# Mutating a minibinder against a Zixibacteria STAS/SEC14 protein

A loop tyrosine, with a proline beside it, marks the binding site on this target, a STAS/SEC14 domain-containing protein from unclassified candidate division Zixibacteria.

Target sequence: MSFSMNFTIDADQERRVIFSKIYGIWKEETAHEYHDEFMKVVQPLLTEKWVKLINLLNWKTSYPEMVAVIGEHINWCHTHNAVYSIYVVDNPITRNQLKRMIAHSDYPEECKIFASVSEADRFLKEKGF

Starting 93-residue minibinder: NSYFFYLASGLSPQELNARFTGAVVKLIYRLYKENPDDPKIKAFFAQFDEEDMEAFMKYKKKYEGENLEELFSQEEIEAEVEEYLSQAYLEAQ

Computed backbone of the complex, before any changes:
């Protein structure tokens, strides 16, 4: 399910995890499209606690216009029962940009960054997801 | 630019992306050494805390022995660097 061909969003209903892969260079409009699609996919999970695992290994941000949009997305998730926002990134420039996007949100403590998908998934499993 | 992850050398997209990042990081560091007072360079590194700087230097070092210029055009690397430096500068305004 990628409307813009810049992302995938898949729900694991049993685990209550949203898995997402993000690709390429994003414009502000791409971030809005992502949020809209994310809201549709997550709908069945909103009544109870859920988490997201976002793979950013192939992503390049279009910064700074993205900071507010991504921060608002994070706020939406955590005001709608998200417990953790988990990100996978190893590019030091993208990592720094992501940290500033997270800092723009009201939920920085709920956001965790890992260098690999396996470490990120292990964290979620240890927390009961 | 979008096809270099895909068409080069037998490396996976992740391996190509990591090496392109390495080339970008190496050029940014060279520009810093050559032009430490450049406002864009200053703005770029002003965003970095100690952990960020450690990650940056690790990446610079990781691919030091590889001939990354054979994988990517200098023009592509320079464009990416200019984008990063310009975005940091605009944010500092």
């Amino acid at each position: 399910m990628s409307f813009s061909m810049n992302f995938t969003i898949d729900a694991d209903q049993e685990r209550r995890v949203i898995f997402s892969k993000i690709y390429g260079i994003w414009k502000e409009e791409t971030a809005h499209e992502y949020h809209d699609e994310f809201m549709k996919v997550v709908q069945p999970l909103l009544t109870e606690k859920w988490v997201k695992l976002i793979n950013l290994l192939n992503w390049k941000t279009s910064y700074p216009e993205m900071v507010a949009v991504i921060g608002e997305h994070i706020n939406w998730c955590h005001t709608h029962n998200a417990v953790y926002s988990i990100y996978v990134v190893d590019n030091p420039i993208t990592r720094n940009q992501l940290k500033r996007m997270i800092a723009h949100s009201d939920y920085p403590e709920e956001c965790k960054i890992f260098a690999s998908v396996s470490e990120a998934d292990r964290f979620l499993k240890e927390k009961g997801f | 630019n979008s096809y270099f992850f895909y068409l080069a050398s037998g490396l996976s997209p992740q391996e190509l992306n990591a090496r392109f990042t390495g080339a970008v990081v190496k050029l940014i560091y060279r520009l810093y050494k050559e032009n430490p007072d450049d406002p864009k360079i200053k703005a770029f590194f002003a965003q970095f805390d100690e952990e960020d700087m450690e990650a940056f230097m690790k990446y610079k070092k990781k691919y030091e022995g590889e001939n990354l210029e054979e994988l990517f055009s200098q023009e592509e690397i320079e464009a990416e660097v200019e984008e990063y430096l310009s975005q940091a500068y605009l944010e500092a305004q």

All structures here are computed, so every effect on binding is a prediction rather than a measurement. Each mutant is made from and compared with the incumbent, the best design so far. Residues belong to the binder unless labelled as the target's.

1. The mutation p.Pro13Glu is predicted to be tolerated. Proline and glutamate alike only graze target Asn58 from helix 2, which suggests that little depends on this side chain. The starting design remains the incumbent.

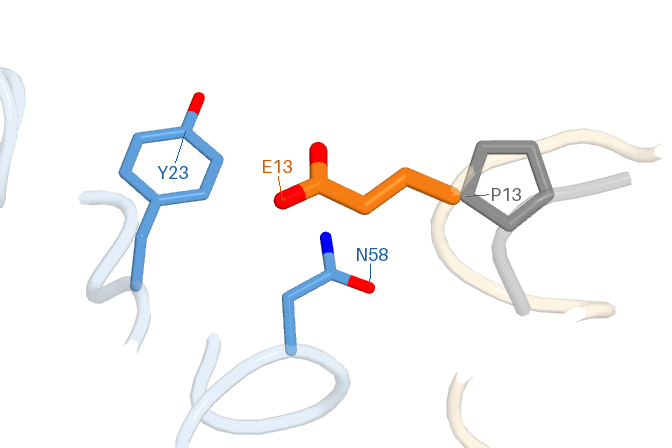
Mutation p.Pro13Glu near target Tyr23 and Asn58, with the old side chain gray, the new one orange and target residues blue. Dashes in these pictures mark polar contacts in a single prediction; the text follows the consensus of the predictions, so the two can differ.

2. Together, p.Ile28Leu, p.Glu51Trp and p.Phe56Asn are predicted to impair binding and are discarded. In the incumbent, Glu51 on helix 4 forms salt bridges with target Arg95 and Lys99, while Ile28 and Phe56 brush target Ile93 and Pro92, respectively. Losing the charge pairing may matter, but the mutant cannot be placed reliably, so the cause is uncertain.

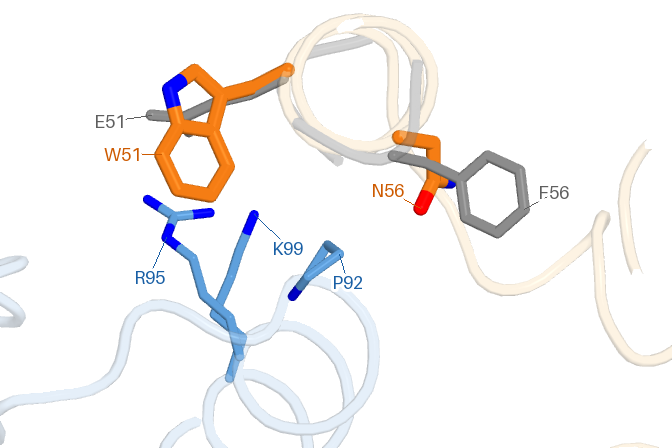
Mutations p.Glu51Trp and p.Phe56Asn, overlaid on the earlier pose, with target Pro92, Arg95 and Lys99.

3. On helix 5, p.Glu83Leu is predicted to strengthen binding. Glutamate hardly reaches target Lys60, whereas leucine rests against target Ile25 and Thr61, whose nonpolar surfaces probably suit it better. Neighboring Tyr84 also gains a hydrogen bond to the backbone of target Lys60. This mutant becomes the incumbent.

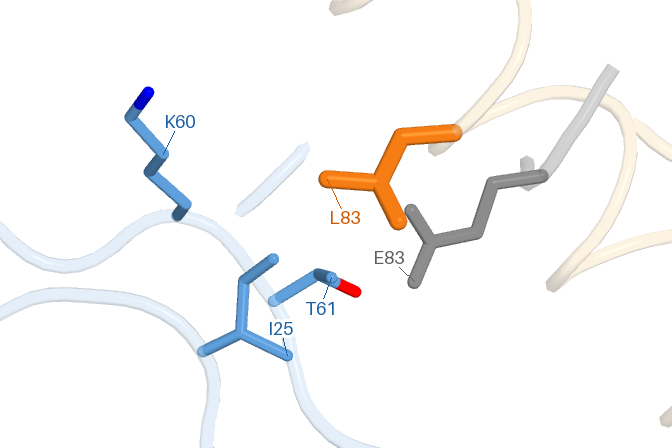
Mutation p.Glu83Leu with target Ile25, Lys60 and Thr61.

4. Combining p.Pro13Glu, p.Gln14Glu, p.Gln87Tyr and p.Glu91Ala is predicted to be advantageous, and all four are kept. On helix 5, Gln87 lies against target Tyr63, but the broader tyrosine also covers target Ser62, Pro64 and Gln97. Ala91 retains contact with target Pro64 while giving up a salt bridge to target Arg100. Positions 13 and 14 make little or no contact. The added coverage is a plausible cause, though it is not isolated.

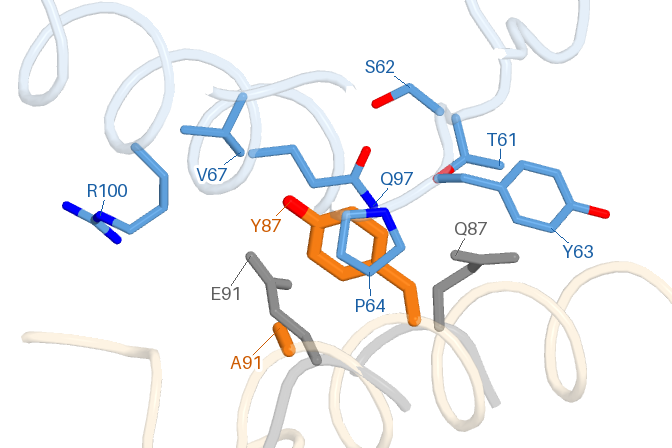
Mutations p.Gln87Tyr and p.Glu91Ala with target Tyr63, Pro64, Gln97 and Arg100.

5. The pair p.Thr21Ser and p.Tyr59Glu is predicted to be very damaging and is dropped. Thr21 on helix 2 sits against target Asn91, while Tyr59 on helix 4 covers target Asp90 and Pro92 and hydrogen-bonds to that aspartate. The mutant has no dependable pose, but glutamate might both sacrifice the ring's packing and repel the aspartate.

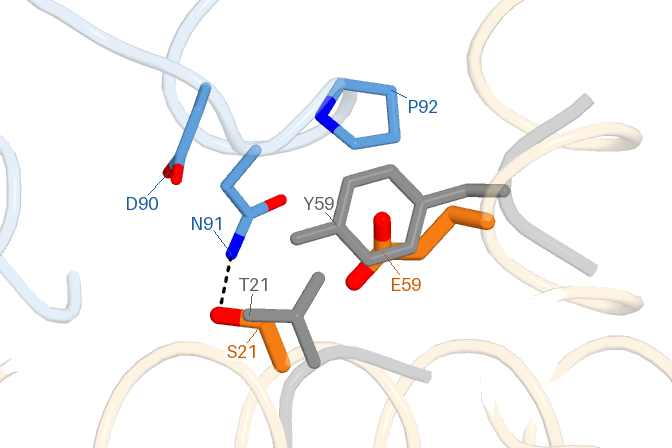
Mutations p.Tyr59Glu and p.Thr21Ser with target Asp90, Asn91 and Pro92.

6. Alone, p.Tyr87Met is predicted to improve binding, giving a new incumbent. Methionine keeps contact with target Tyr63 and trades the ring's other partners for target Thr61, while Leu90 now also meets target Tyr63. A flexible nonpolar chain may let this part of helix 5 settle more snugly.

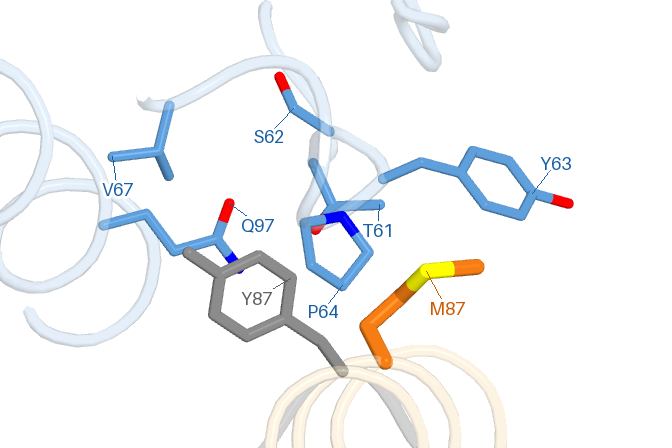
Mutation p.Tyr87Met with target Thr61, Ser62, Tyr63 and Pro64.

7. The trio p.Ala55Asp, p.Phe56Leu and p.Met87Tyr is predicted to be harmless, without displacing the incumbent. On helix 4, both new residues turn glancing contacts with target Pro92 into packing. Asp55 also pairs with target Arg95, Leu56 reaches target Ile93, and Tyr87 recovers its broad footprint. However, Asp49 and Glu51 lose their salt bridges, so gains and losses may cancel.

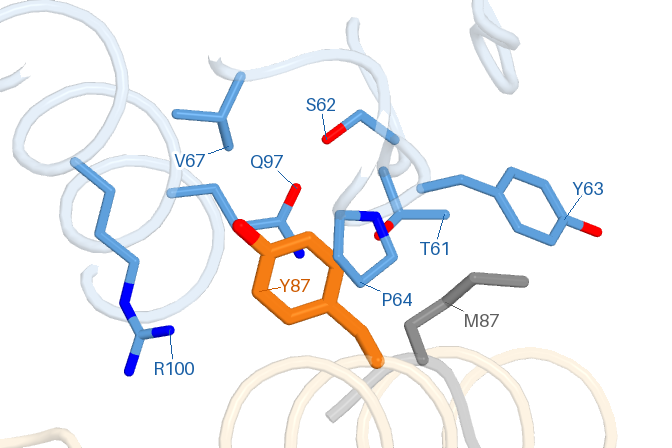
Mutation p.Met87Tyr with target Ser62, Tyr63, Pro64 and Gln97.

8. Near the end of helix 5, p.Leu90Glu is predicted to weaken binding sharply and is rejected. Leucine lies against target Tyr63 and Pro64, whereas glutamate finds no lasting partner. These two rings probably favor a nonpolar neighbor, and new polar contacts elsewhere do not compensate.

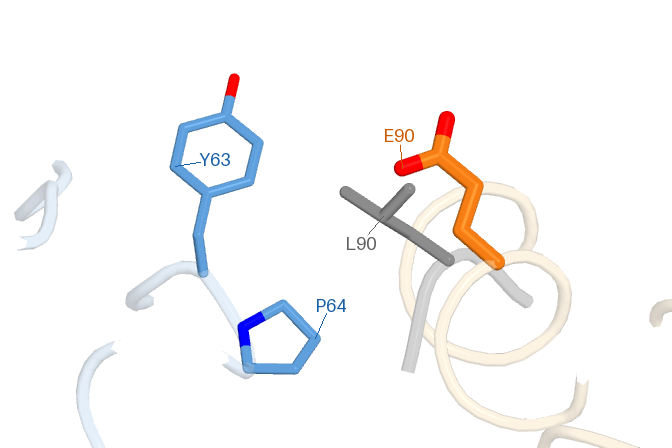
Mutation p.Leu90Glu with target Tyr63 and Pro64.

9. A mutant carrying p.Ala55Asp, p.Glu80Gln and p.Met87Tyr is predicted to improve binding and becomes the incumbent. Asp55 again engages target Pro92 and Arg95, and the footprint of Tyr87 now extends to target Arg100. On helix 5, Gln80 replaces a salt bridge to target Lys60 with a hydrogen bond to its backbone. Comparison with mutant 7 hints that Gln80 helps, but the two also differ at position 56.

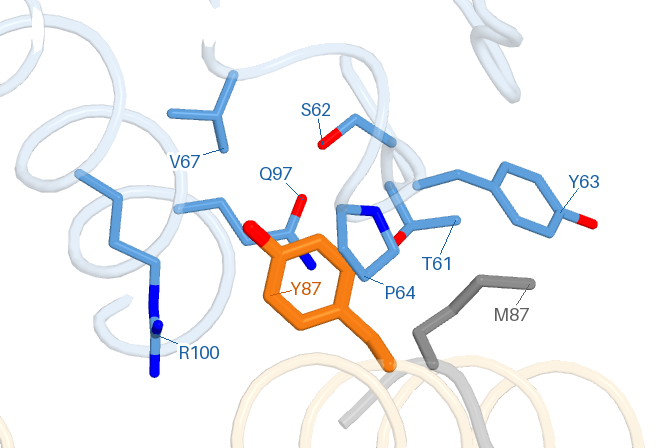
Mutation p.Met87Tyr with target Tyr63, Pro64, Gln97 and Arg100.

10. Introducing p.Asn17Glu, p.Asp55Glu, p.Leu83Phe and p.Tyr84Trp is predicted to be severely harmful, so the incumbent stands. Each mutation enlarges an engaged residue. Asn17, for example, hydrogen-bonds to target Leu57 and Asn58, and Tyr84 nestles among target Lys60, Thr61, Ile93 and Thr94 while bonding to target Asn91. Crowding is plausible, but with no trustworthy pose it remains a guess.

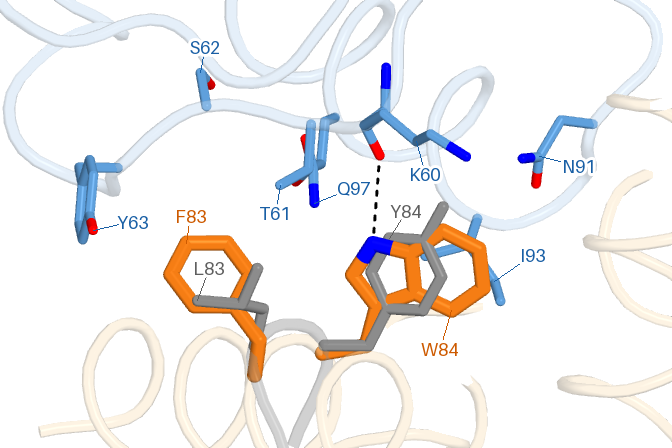
Mutations p.Tyr84Trp and p.Leu83Phe with target Lys60, Thr61, Asn91 and Ile93.

11. Removing a hydroxyl through p.Tyr59Phe is predicted to be tolerated. The hydrogen bond to target Asp90 disappears, but the ring lies against target Asp90 and Pro92, suggesting that packing matters more here than the bond. The incumbent keeps tyrosine.

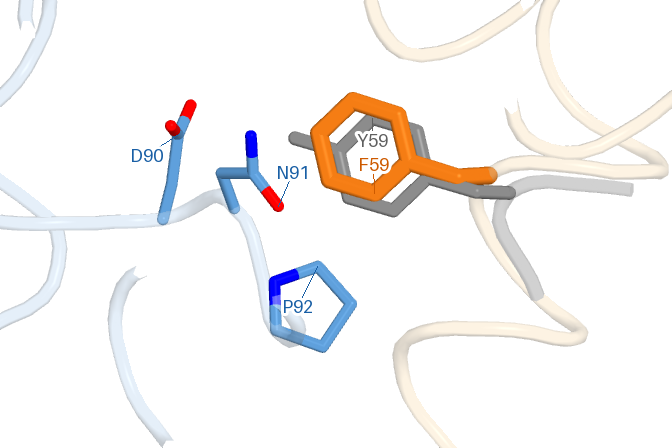
Mutation p.Tyr59Phe with target Asp90, Asn91 and Pro92.

12. On helix 4, p.Met57Leu is predicted to be harmless. Neither side chain stays in contact with the target, which probably explains why the swap matters so little. Methionine is retained.

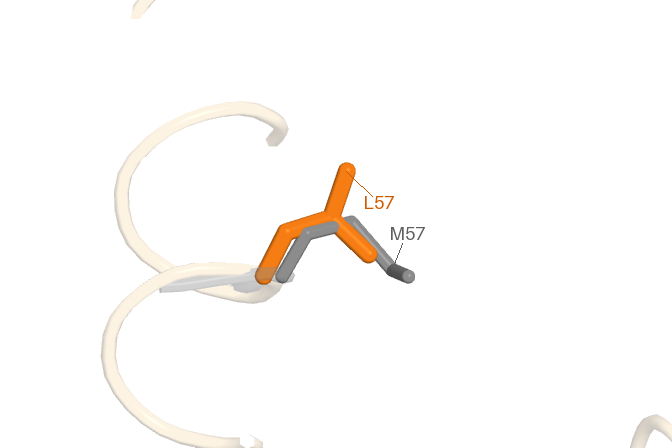
Mutation p.Met57Leu, with no target residue near enough to draw.

13. Jointly, p.Phe56Leu and p.Leu90Val are predicted to be helpful, and both are adopted. Phe56 only skims target Pro92, whereas leucine fits against target Pro92 and Ile93. Valine likewise firms up a marginal contact with target Pro64. Both smaller side chains may fit better, but neither earns sole credit, and Leu56 also appears in the neutral mutant 7.

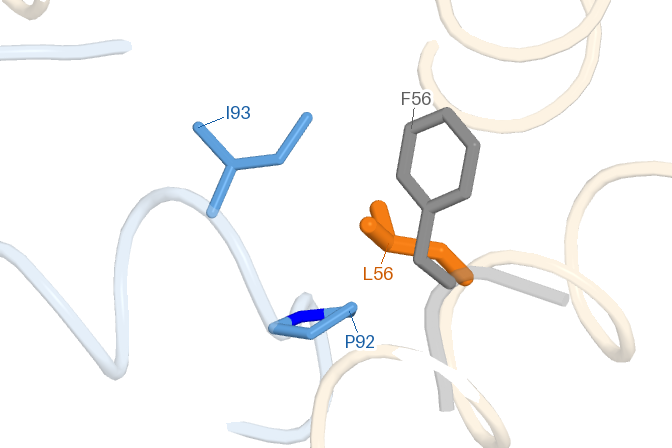
Mutation p.Phe56Leu with target Pro92 and Ile93.

14. The mutation p.Tyr84Glu is predicted to weaken binding and is not kept. Glutamate hydrogen-bonds to target Thr61 and Gln97 and still touches target Ile93. It loses tyrosine's bonds to target Lys60 and Asn91 and much of its packing, while Leu83 parts from target Ile25. New hydrogen bonds apparently cannot replace the ring's fit.

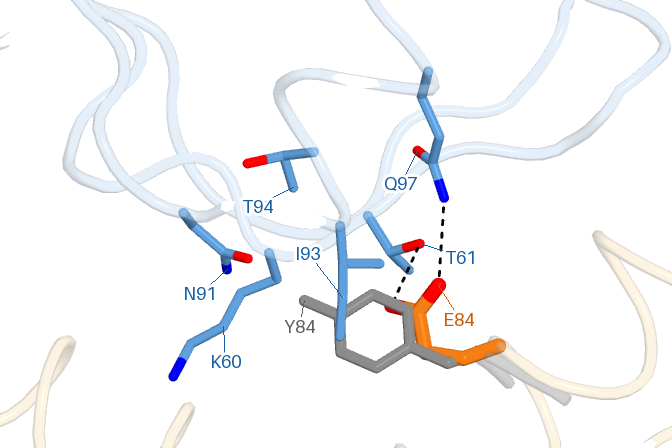
Mutation p.Tyr84Glu with target Lys60, Thr61, Asn91, Ile93 and Gln97.

15. On helix 2, p.Glu13Gln is predicted to leave binding essentially unchanged, and the incumbent stays. Glutamate grazes target Tyr23 and Asn58, and glutamine only the latter. As in mutant 1, charge seems unimportant at this peripheral position.

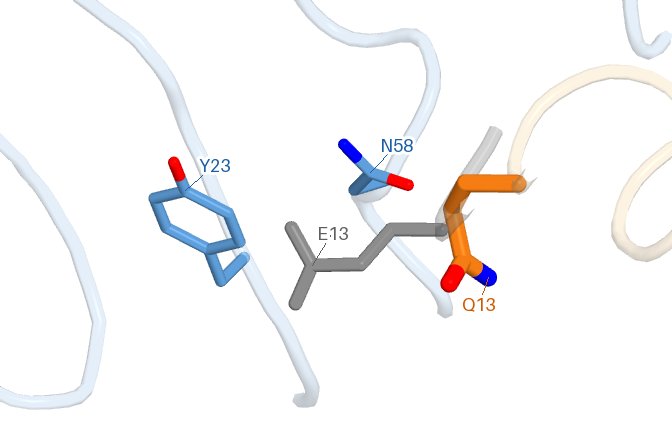
Mutation p.Glu13Gln with target Tyr23 and Asn58.

16. The set p.Thr21Ser, p.Tyr59Ser, p.Gln80Asp and p.Tyr87Pro is predicted to impair binding greatly and is discarded. Ser21 preserves the contacts with target Asn91, and Asp80 forms a salt bridge with target Lys60. Ser59, however, keeps only target Pro92, Pro87 has no stable partner, and the binder shifts. Losing two rings and putting proline into helix 5 could both contribute.

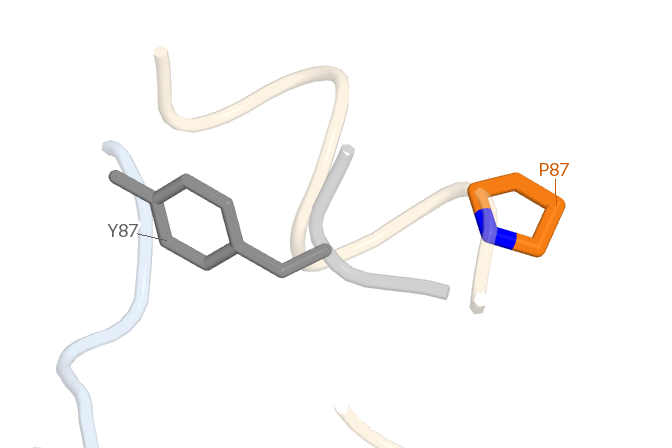
Mutation p.Tyr87Pro, with the old binder overlaid on the new pose and no target residue near enough to draw.

The best design is mutant 13, predicted to bind far better than the start. It carries p.Pro13Glu, p.Gln14Glu, p.Ala55Asp, p.Phe56Leu, p.Glu80Gln, p.Glu83Leu, p.Gln87Tyr, p.Leu90Val and p.Glu91Ala, and its interface is modelled with confidence.

Final sequence: NSYFFYLASGLSEEELNARFTGAVVKLIYRLYKENPDDPKIKAFFAQFDEEDMEDLMKYKKKYEGENLEELFSQEEIEAQVELYLSYAYVAAQ

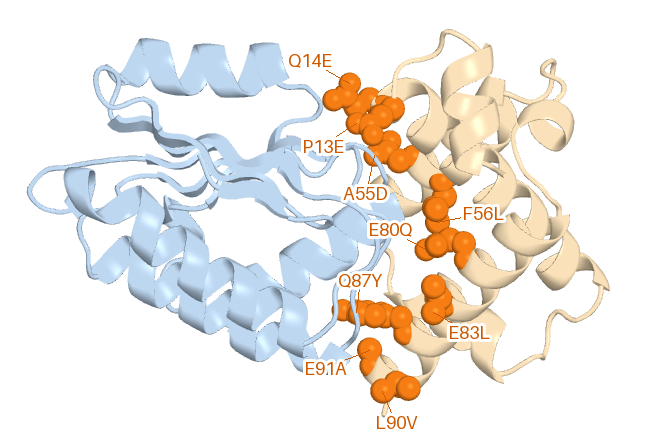
The final complex, with the target pale blue, the binder pale orange and side chains that differ from the start as orange spheres.

Against this target, the predictions favor close packing along two surfaces. Helix 5 follows the target stretch from Lys60 to Pro64, with leucine at 83, a hydrogen-bonding tyrosine at 84, methionine or tyrosine at 87, and valine or leucine at 90. Methionine wins the only direct comparison at 87, and tyrosine returns in company with other mutations. Gln80 adds a bond to the target backbone.

Along the target stretch from Asp90 to Asn96, the favored design places an aromatic ring at 59 and nonpolar side chains at 44, 48 and 56. Thr21 hydrogen-bonds to target Asn91, and aspartates at 52 and 55 pair with target Arg95. Positions 13 and 57 appear tolerant of the changes tried.

The predictions argue most directly against glutamate at 83, 84 or 90. With less certainty, because the mutations come in groups, they also discourage losing the ring at 59, enlarging several fitted side chains at once, and placing proline at 87.